Side-chain replacements in a nanobody designed against a bacterial glutaredoxin

The target is a glutaredoxin, or possibly one domain of it, from a Spirochaetales bacterium.

Target sequence: MFEQVEFTAVPGTKTEHDIAILALSTCGFCKRGMEFLQAQHFAYRFIYLDLIPPELKQKVKEEFKAKFQSSLSYPALVLDRQKMTIGFIKRQWEELLGISTEEIPEVLPSDGTEVD

Starting nanobody sequence: QVKLQESGGGLVQPGESLTLSCAVSVRLDDINIVGWYRQAPGKQREMVASINYGGGTEYLDSVKGRFTVSRDNTKNTVKLQMNSLKPEDTAIYYCNAKALLGGELKNYWGQGTQVTVSS

A model of the two together, with the target as the first chain:
Amino acid sequence: MFEQVEFTAVPGTKTEHDIAILALSTCGFCKRGMEFLQAQHFAYRFIYLDLIPPELKQKVKEEFKAKFQSSLSYPALVLDRQKMTIGFIKRQWEELLGISTEEIPEVLPSDGTEVD
Amino acid sequence: QVKLQESGGGLVQPGESLTLSCAVSVRLDDINIVGWYRQAPGKQREMVASINYGGGTEYLDSVKGRFTVSRDNTKNTVKLQMNSLKPEDTAIYYCNAKALLGGELKNYWGQGTQVTVSS
């Protein structure tokens, strides 16, 4: 999935999941989502789709829609190539990642979906 | 379980305005996208307007400049302001929410509210 594009790997001690972040380089909620992953010590990989050729970005959008029956919005979290959510909604990211509700510094506002 | 209840439909004359409201049973902070769809007799349901978690909006081309979608997090509602209504806007209007349940993004639908613009 998404094999035609190159992701940037970010190390972390929690390596149980393949966490892929589809993002835009100018997206504040994308940054907040990745900061959340880093604070939780997850290894993840990301790509800024606004920084790759438009035809490759379009192929990623088409592949995302074909797999998940949903239009891509940013950030998108893709978990283990099987599950996803769009936007940085902290409770949804916690649910997908299997983490308990804890006191986590609020990054927010909690609205976090950006479209191109 | 997300529950949606539309209100504000009715019968109006061409050129008049209506405001539709969608009451949402969970916090809007937990909803990825809320959209308004409409279905006229004999036609397919079509997206009219949507507003996402981050405030980004999309509109059907034929309603741009006449319709405005907005969120009211205080009242936990999404509104559709419909100005300069035309007979072709006559339809049942449905609220839709996209939200995560069990690791999948699910669609939730209201029962709809009738908007009739006399011809």

The site centers on the target strand from Lys83 to Ile86, along with the following loop, the helix bearing Gln92, Glu95 and Leu96, the loop around Ser71, and Phe29. Numbering is sequential along each chain. All structures and effects on binding are computed rather than measured. Each mutant is built on and compared with the baseline, the best design up to that point.

The first mutant changes tyrosine 53 to methionine in CDR2. The tyrosine rests on target Phe88 and Ile89 and hydrogen-bonds to the Phe88 backbone. Predicted affinity is severely compromised. No reliable binding pose emerges, perhaps because a flexible chain substitutes poorly for a flat ring with a polar group.

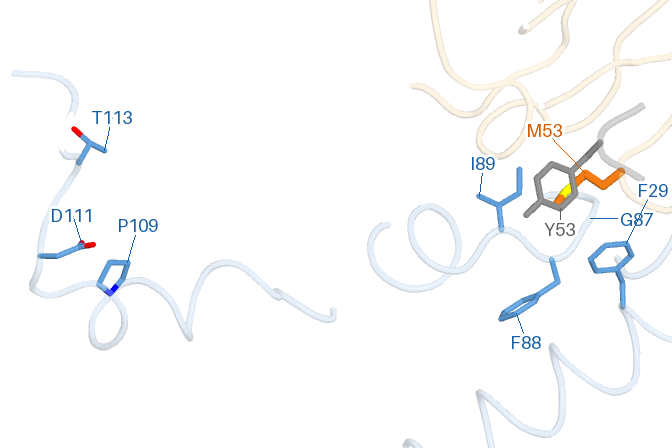
Tyrosine 53 to methionine near target Phe29, Phe88 and Ile89, with the old side chain gray, the new one orange and target residues blue. These views use one predicted model apiece and draw its polar contacts as dashes; the text goes by what most predictions agree on, which may be fewer bonds.

The next mutant combines aspartate 30 to proline in CDR1 with glycine 103 to arginine in CDR3. The aspartate forms a salt bridge with target Arg91 and a backbone hydrogen bond to Gln92, while the glycine grazes target Lys83, Met84, Glu95 and Leu96. Modelled affinity falls far below the baseline, and the pose is uncertain. Lost charge, a constrained backbone or added bulk could each be responsible.

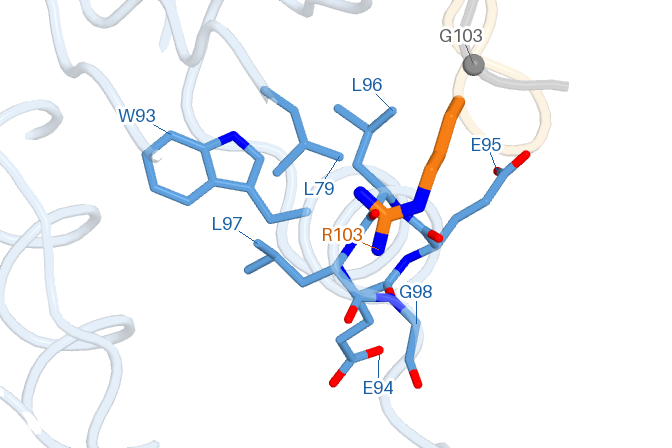
Glycine 103 to arginine, laid onto the earlier pose, near target Glu95 and Leu96.

Leucine 100 to isoleucine alters a CDR3 residue lying against target Thr85, Gln92 and Leu96. The binder is expected to attach more firmly, and this mutant becomes the baseline. The pose shifts, placing the isoleucine on target Met84, Thr85 and Ile86. Binder Gly103 gains a backbone-to-backbone hydrogen bond with target Met84, although binder Leu105 loses its packing. Branching close to the backbone probably suits the strand surface.

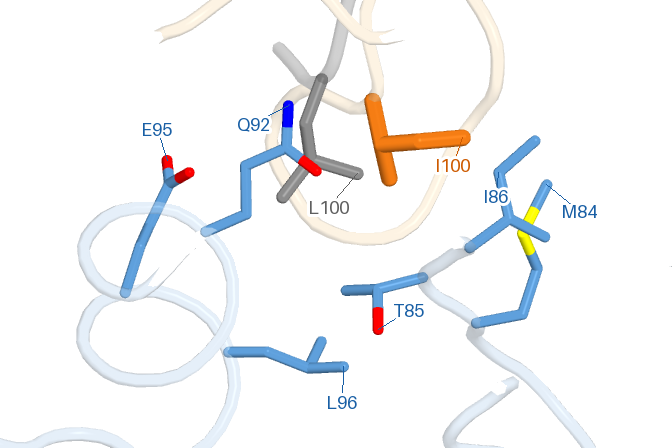
Leucine 100 to isoleucine, with target Met84 to Ile86, Gln92 and Leu96.

Isoleucine 100 to phenylalanine puts a ring in place of that strand contact. Predicted engagement weakens. The ring keeps target Thr85 but reaches to Gln92, Glu95 and Leu96, and in the shifted pose binder Asp30 loses its bond to target Gln92. Packing toward the helix appears less useful than packing along the strand.

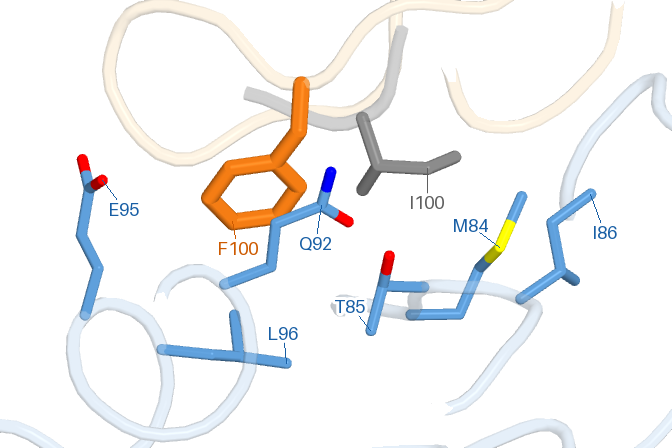
Isoleucine 100 to phenylalanine, with target Met84 to Ile86, Gln92, Glu95 and Leu96.

Leucine 105 to phenylalanine enlarges a CDR3 residue that now only brushes target Gln69, Ser70 and Met84. Computed affinity is reduced. The ring settles on target Ser70, but the pose moves and the backbone bond from binder Gly103 to target Met84 disappears. Contact with a small polar residue seemingly does not repay that disturbance.

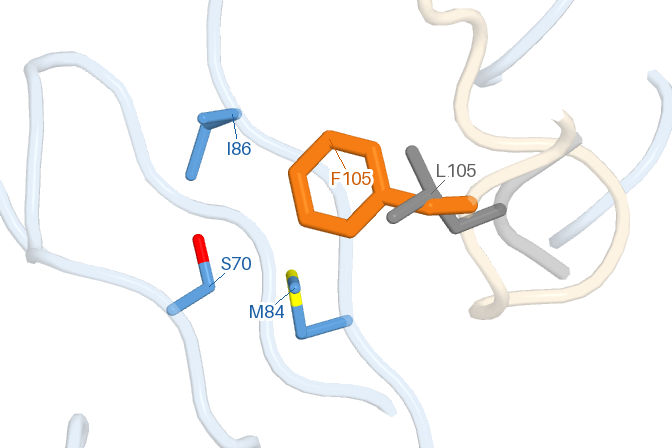
Leucine 105 to phenylalanine, with the old binder laid onto the new pose, near target Ser70, Met84 and Ile86.

Aspartate 30 to histidine replaces the partner of target Arg91. Predicted affinity drops below the baseline. The backbone bond to target Gln92 survives but the salt bridge does not, suggesting that negative charge helps beside this arginine.

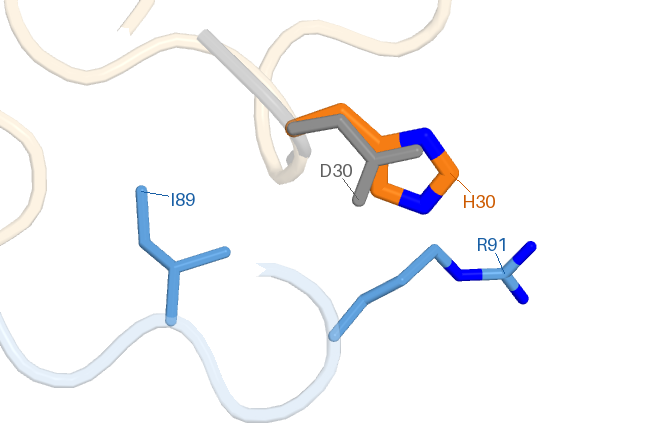
Aspartate 30 to histidine beside target Ile89 and Arg91.

Aspartate 29 to tyrosine in CDR1 is paired with leucine 105 to asparagine. The aspartate lightly touches target Ile89, and the leucine skims target Gln69, Ser70 and Met84. The binder is expected to attach far less firmly, and it finds no dependable pose. Such slight original contacts do not explain the loss, and neither replacement can be singled out.

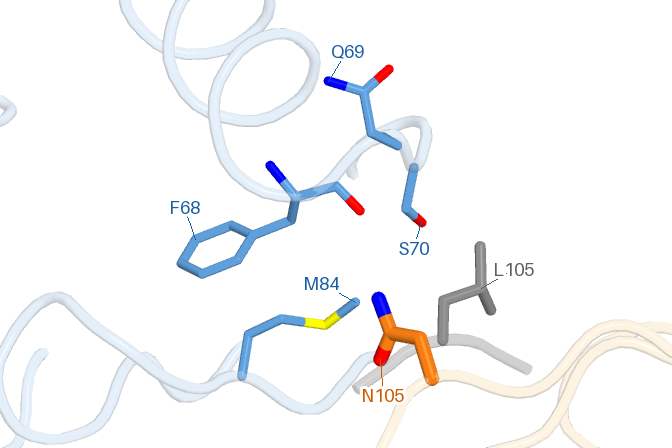
Leucine 105 to asparagine, laid onto the earlier pose, near target Gln69, Ser70 and Met84.

Aspartate 30 to valine sets a nonpolar side chain at the position contacting target Arg91 and Gln92. Modelled engagement fades sharply, leaving no trustworthy pose. Like histidine and proline, valine lacks the negative charge, and it may fare worse than histidine because its side chain also cannot hydrogen-bond.

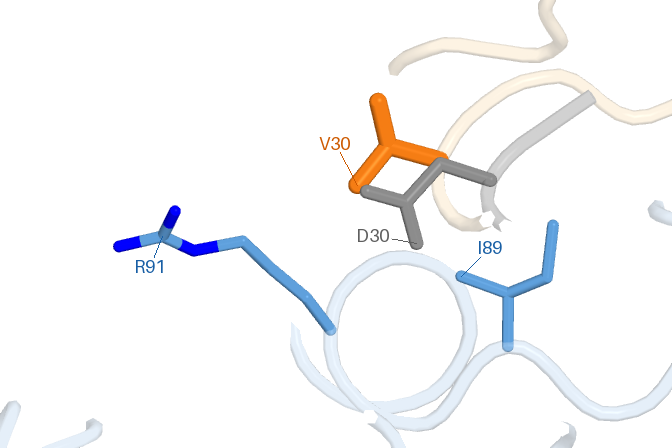
Aspartate 30 to valine beside target Ile89 and Arg91.

Asparagine 52 to phenylalanine changes a CDR2 residue with no consistent target contact. Predicted affinity improves, and the replacement joins Ile100 in the baseline. The ring lies against target Ser71, Ser73 and Ile86, and binder Ile33 also comes to rest on target Ile86. The larger side chain probably fills space that asparagine leaves open.

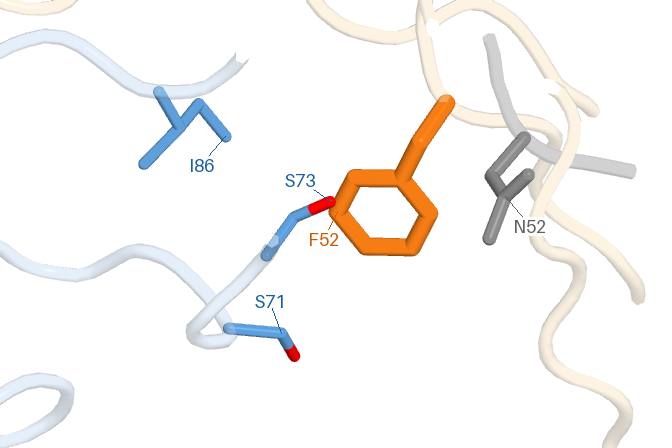
Asparagine 52 to phenylalanine, with target Ser71, Ser73 and Ile86.

Phenylalanine 52 to alanine removes the ring from target Ser71, Ser73 and Ile86. Computed affinity is far below the baseline. Alanine scarcely reaches target Ser73, supporting the idea that this position needs bulk to span the gap.

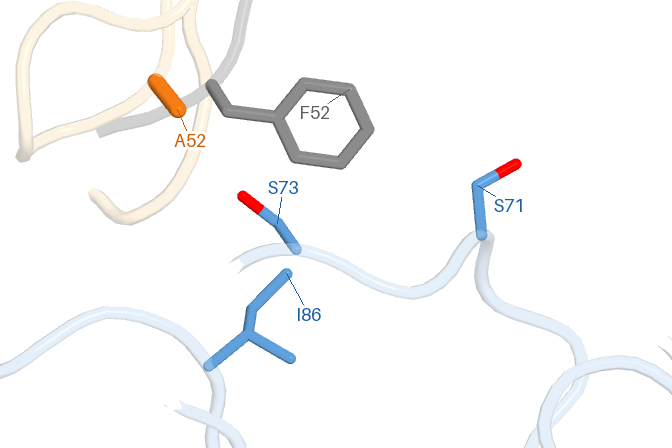
Phenylalanine 52 to alanine, with target Ser71, Ser73 and Ile86.

Valine 34 to isoleucine in CDR1 accompanies isoleucine 100 to leucine. The valine has no stable target contact, while the isoleucine sits on target Met84 and Thr85. The binder is predicted to attach much less firmly. Leucine returns to target Thr85, Gln92 and Leu96, and binder Phe52 loses target Ile86. This fits the earlier preference for isoleucine, though position 34, still out of contact, could contribute indirectly.

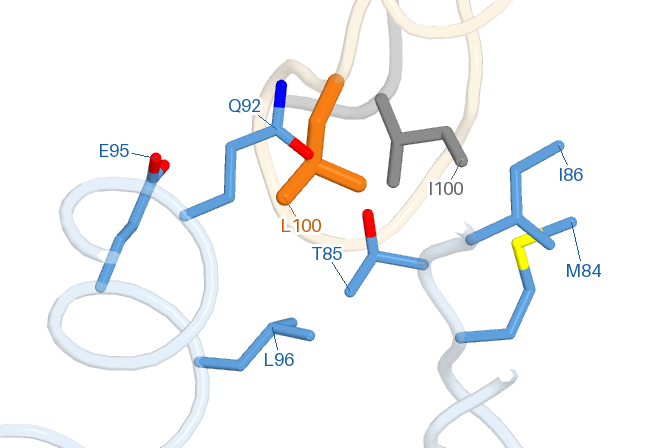
Isoleucine 100 to leucine, with target Met84 to Ile86, Gln92 and Leu96.

Tyrosine 53 to histidine exchanges a ring that, in the current baseline, lies on target Phe29 and Ile89. Modelled engagement strengthens, and the histidine is carried forward. It keeps the same partners, while binder Gly103 loses its backbone bond to target Met84, so the contacts do not explain the gain. Unlike methionine, histidine preserves a flat ring with polar character.

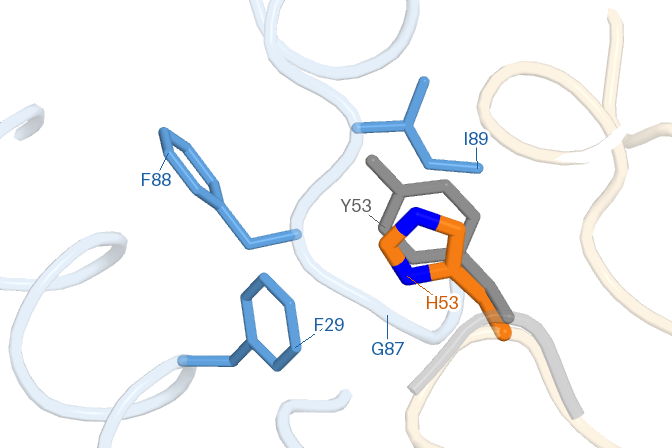
Tyrosine 53 to histidine, with target Phe29 and Gly87 to Ile89.

Glycine 102 to arginine adds a side chain to a CDR3 residue whose backbone hydrogen-bonds to target Glu95. Predicted affinity is essentially unaltered, and the baseline stands. The arginine loses that bond and only grazes target Lys83 and Glu95, forming no salt bridge.

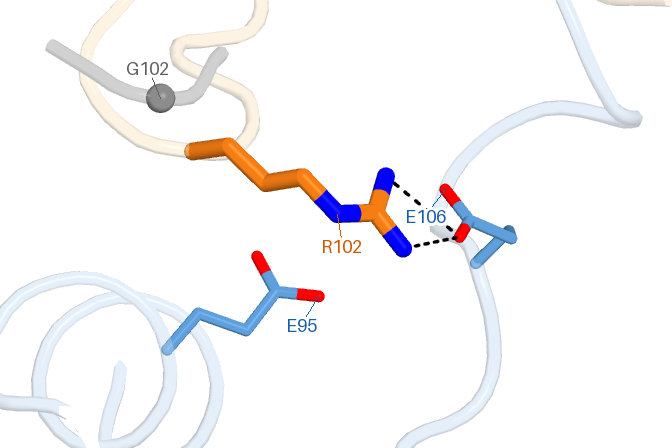
Glycine 102 to arginine near target Glu95 and Glu106.

Isoleucine 31 to valine trims a CDR1 residue in marginal contact with target Ile89. Computed affinity stays about level, and the replacement is not adopted. Valine makes the same faint contact, so the missing methyl group probably contributes little.

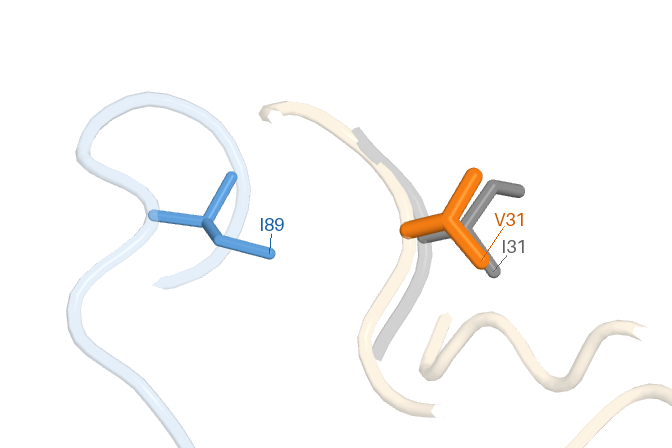
Isoleucine 31 to valine beside target Ile89.

Histidine 53 to leucine comes together with isoleucine 100 to threonine. The histidine rests on target Phe29 and Ile89, and the isoleucine on target Met84 and Thr85. The binder is expected to attach far less firmly. Leucine loses Phe29, while threonine hydrogen-bonds to Thr85 but loses Met84. Binder Asp30 regains a salt bridge to target Arg91 that the baseline now lacks. The added polar contacts seem not to offset the lost packing, though the effects of the replacements cannot be separated.

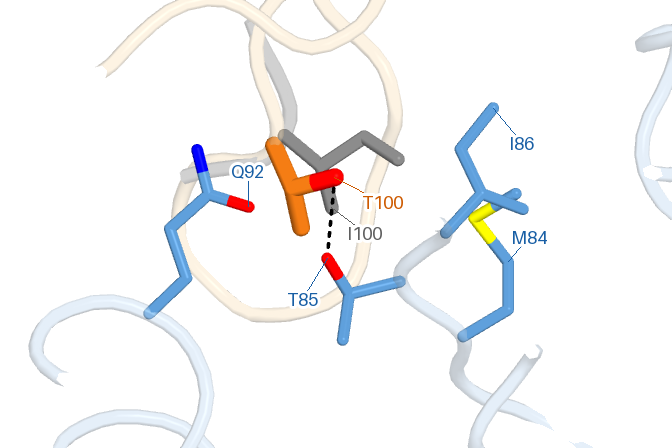
Isoleucine 100 to threonine, with target Met84 to Ile86 and Gln92.

Glycine 103 to tyrosine places a ring where the binder just brushes target Lys83, Met84 and Leu96. Predicted engagement declines steeply. The tyrosine lies on Lys83 and Leu96, but the pose shifts, breaking the backbone bonds from binder Asp30 to target Gln92 and from binder Gly102 to target Glu95. Together with the earlier mutant containing Arg103, this suggests little room for a large side chain.

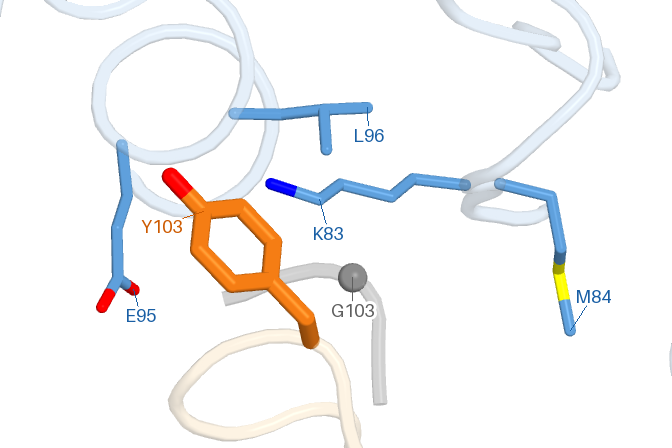
Glycine 103 to tyrosine, with target Lys83, Met84, Glu95 and Leu96.

Alanine 99 to arginine is combined with glycine 102 to arginine, both in CDR3. The alanine makes no lasting target contact, and the glycine backbone bonds to target Glu95. Modelled affinity improves, and both replacements enter the baseline. Binder Arg99 skims target Gln92, and binder Arg102 skims target Lys83, Glu95 and Leu96. Binder His53 gains target Gly87, and binder Ile100 gains target Ile86 as binder Ile33 and Phe52 lose it. Since Arg102 alone is neutral, the benefit probably comes from Arg99 or the pairing, perhaps through a subtle reseating of the loops.

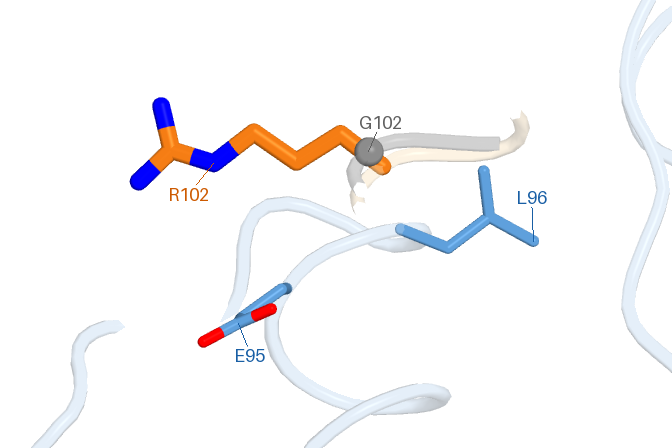
Glycine 102 to arginine near target Glu95 and Leu96.

Phenylalanine 52 to serine shrinks the side chain now covering target Ser71 and Ser73. Predicted affinity falls below the baseline. Serine hardly reaches target Ser73, and binder His53 loses target Gly87. As with alanine and asparagine, coverage appears to be lacking, and matching the polarity of the target serines does not make up for it.

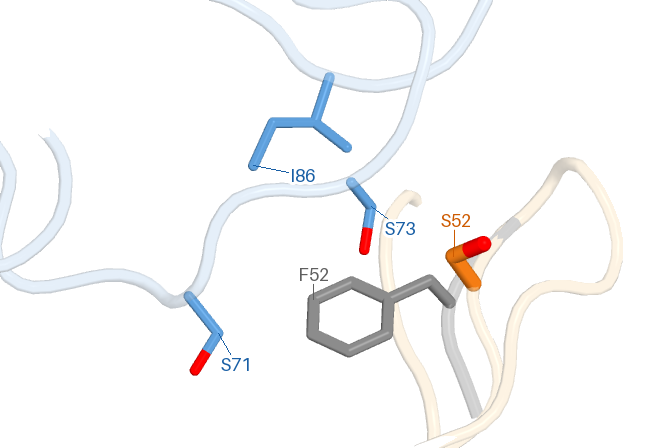
Phenylalanine 52 to serine, with target Ser71, Ser73 and Ile86.

The best design overall carries Phe52, His53, Arg99, Ile100 and Arg102. Its modelled interface is confident, and it is predicted to bind far better than the starting nanobody.

Final sequence: QVKLQESGGGLVQPGESLTLSCAVSVRLDDINIVGWYRQAPGKQREMVASIFHGGGTEYLDSVKGRFTVSRDNTKNTVKLQMNSLKPEDTAIYYCNAKRILRGELKNYWGQGTQVTVSS

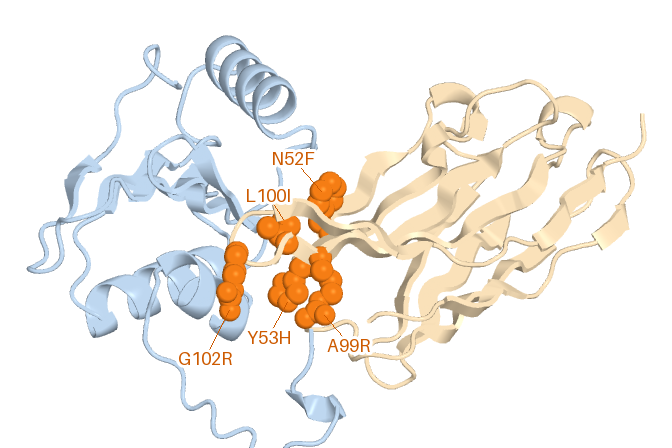
The final complex, with the target pale blue, the binder pale orange and the side chains that differ from the start as orange spheres.

Against this target, the predictions favor isoleucine at binder position 100, lying along target Met84, Thr85 and Ile86. They favor a bulky ring at position 52 to cover target Ser71 and Ser73, and a polar ring at position 53, with histidine the best tried, against target Phe29, Gly87 and Ile89. Aspartate is preferred at position 30, although in the final model it keeps its backbone bond to target Gln92 without the salt bridge. Binder Asn32 hydrogen-bonds to target Gln92 and the Ile86 backbone, and binder Glu58 to target Ser71, though neither is tested by replacement. Arginines at 99 and 102 are favored together despite their light contacts.

The predictions argue against small side chains at binder position 52, nonaromatic ones at 53, loss of the aspartate at 30, and residues at 100 that reach toward the helix. They also disfavor added bulk at 103 and 105, where new contacts come with a shifted pose and lost backbone hydrogen bonds.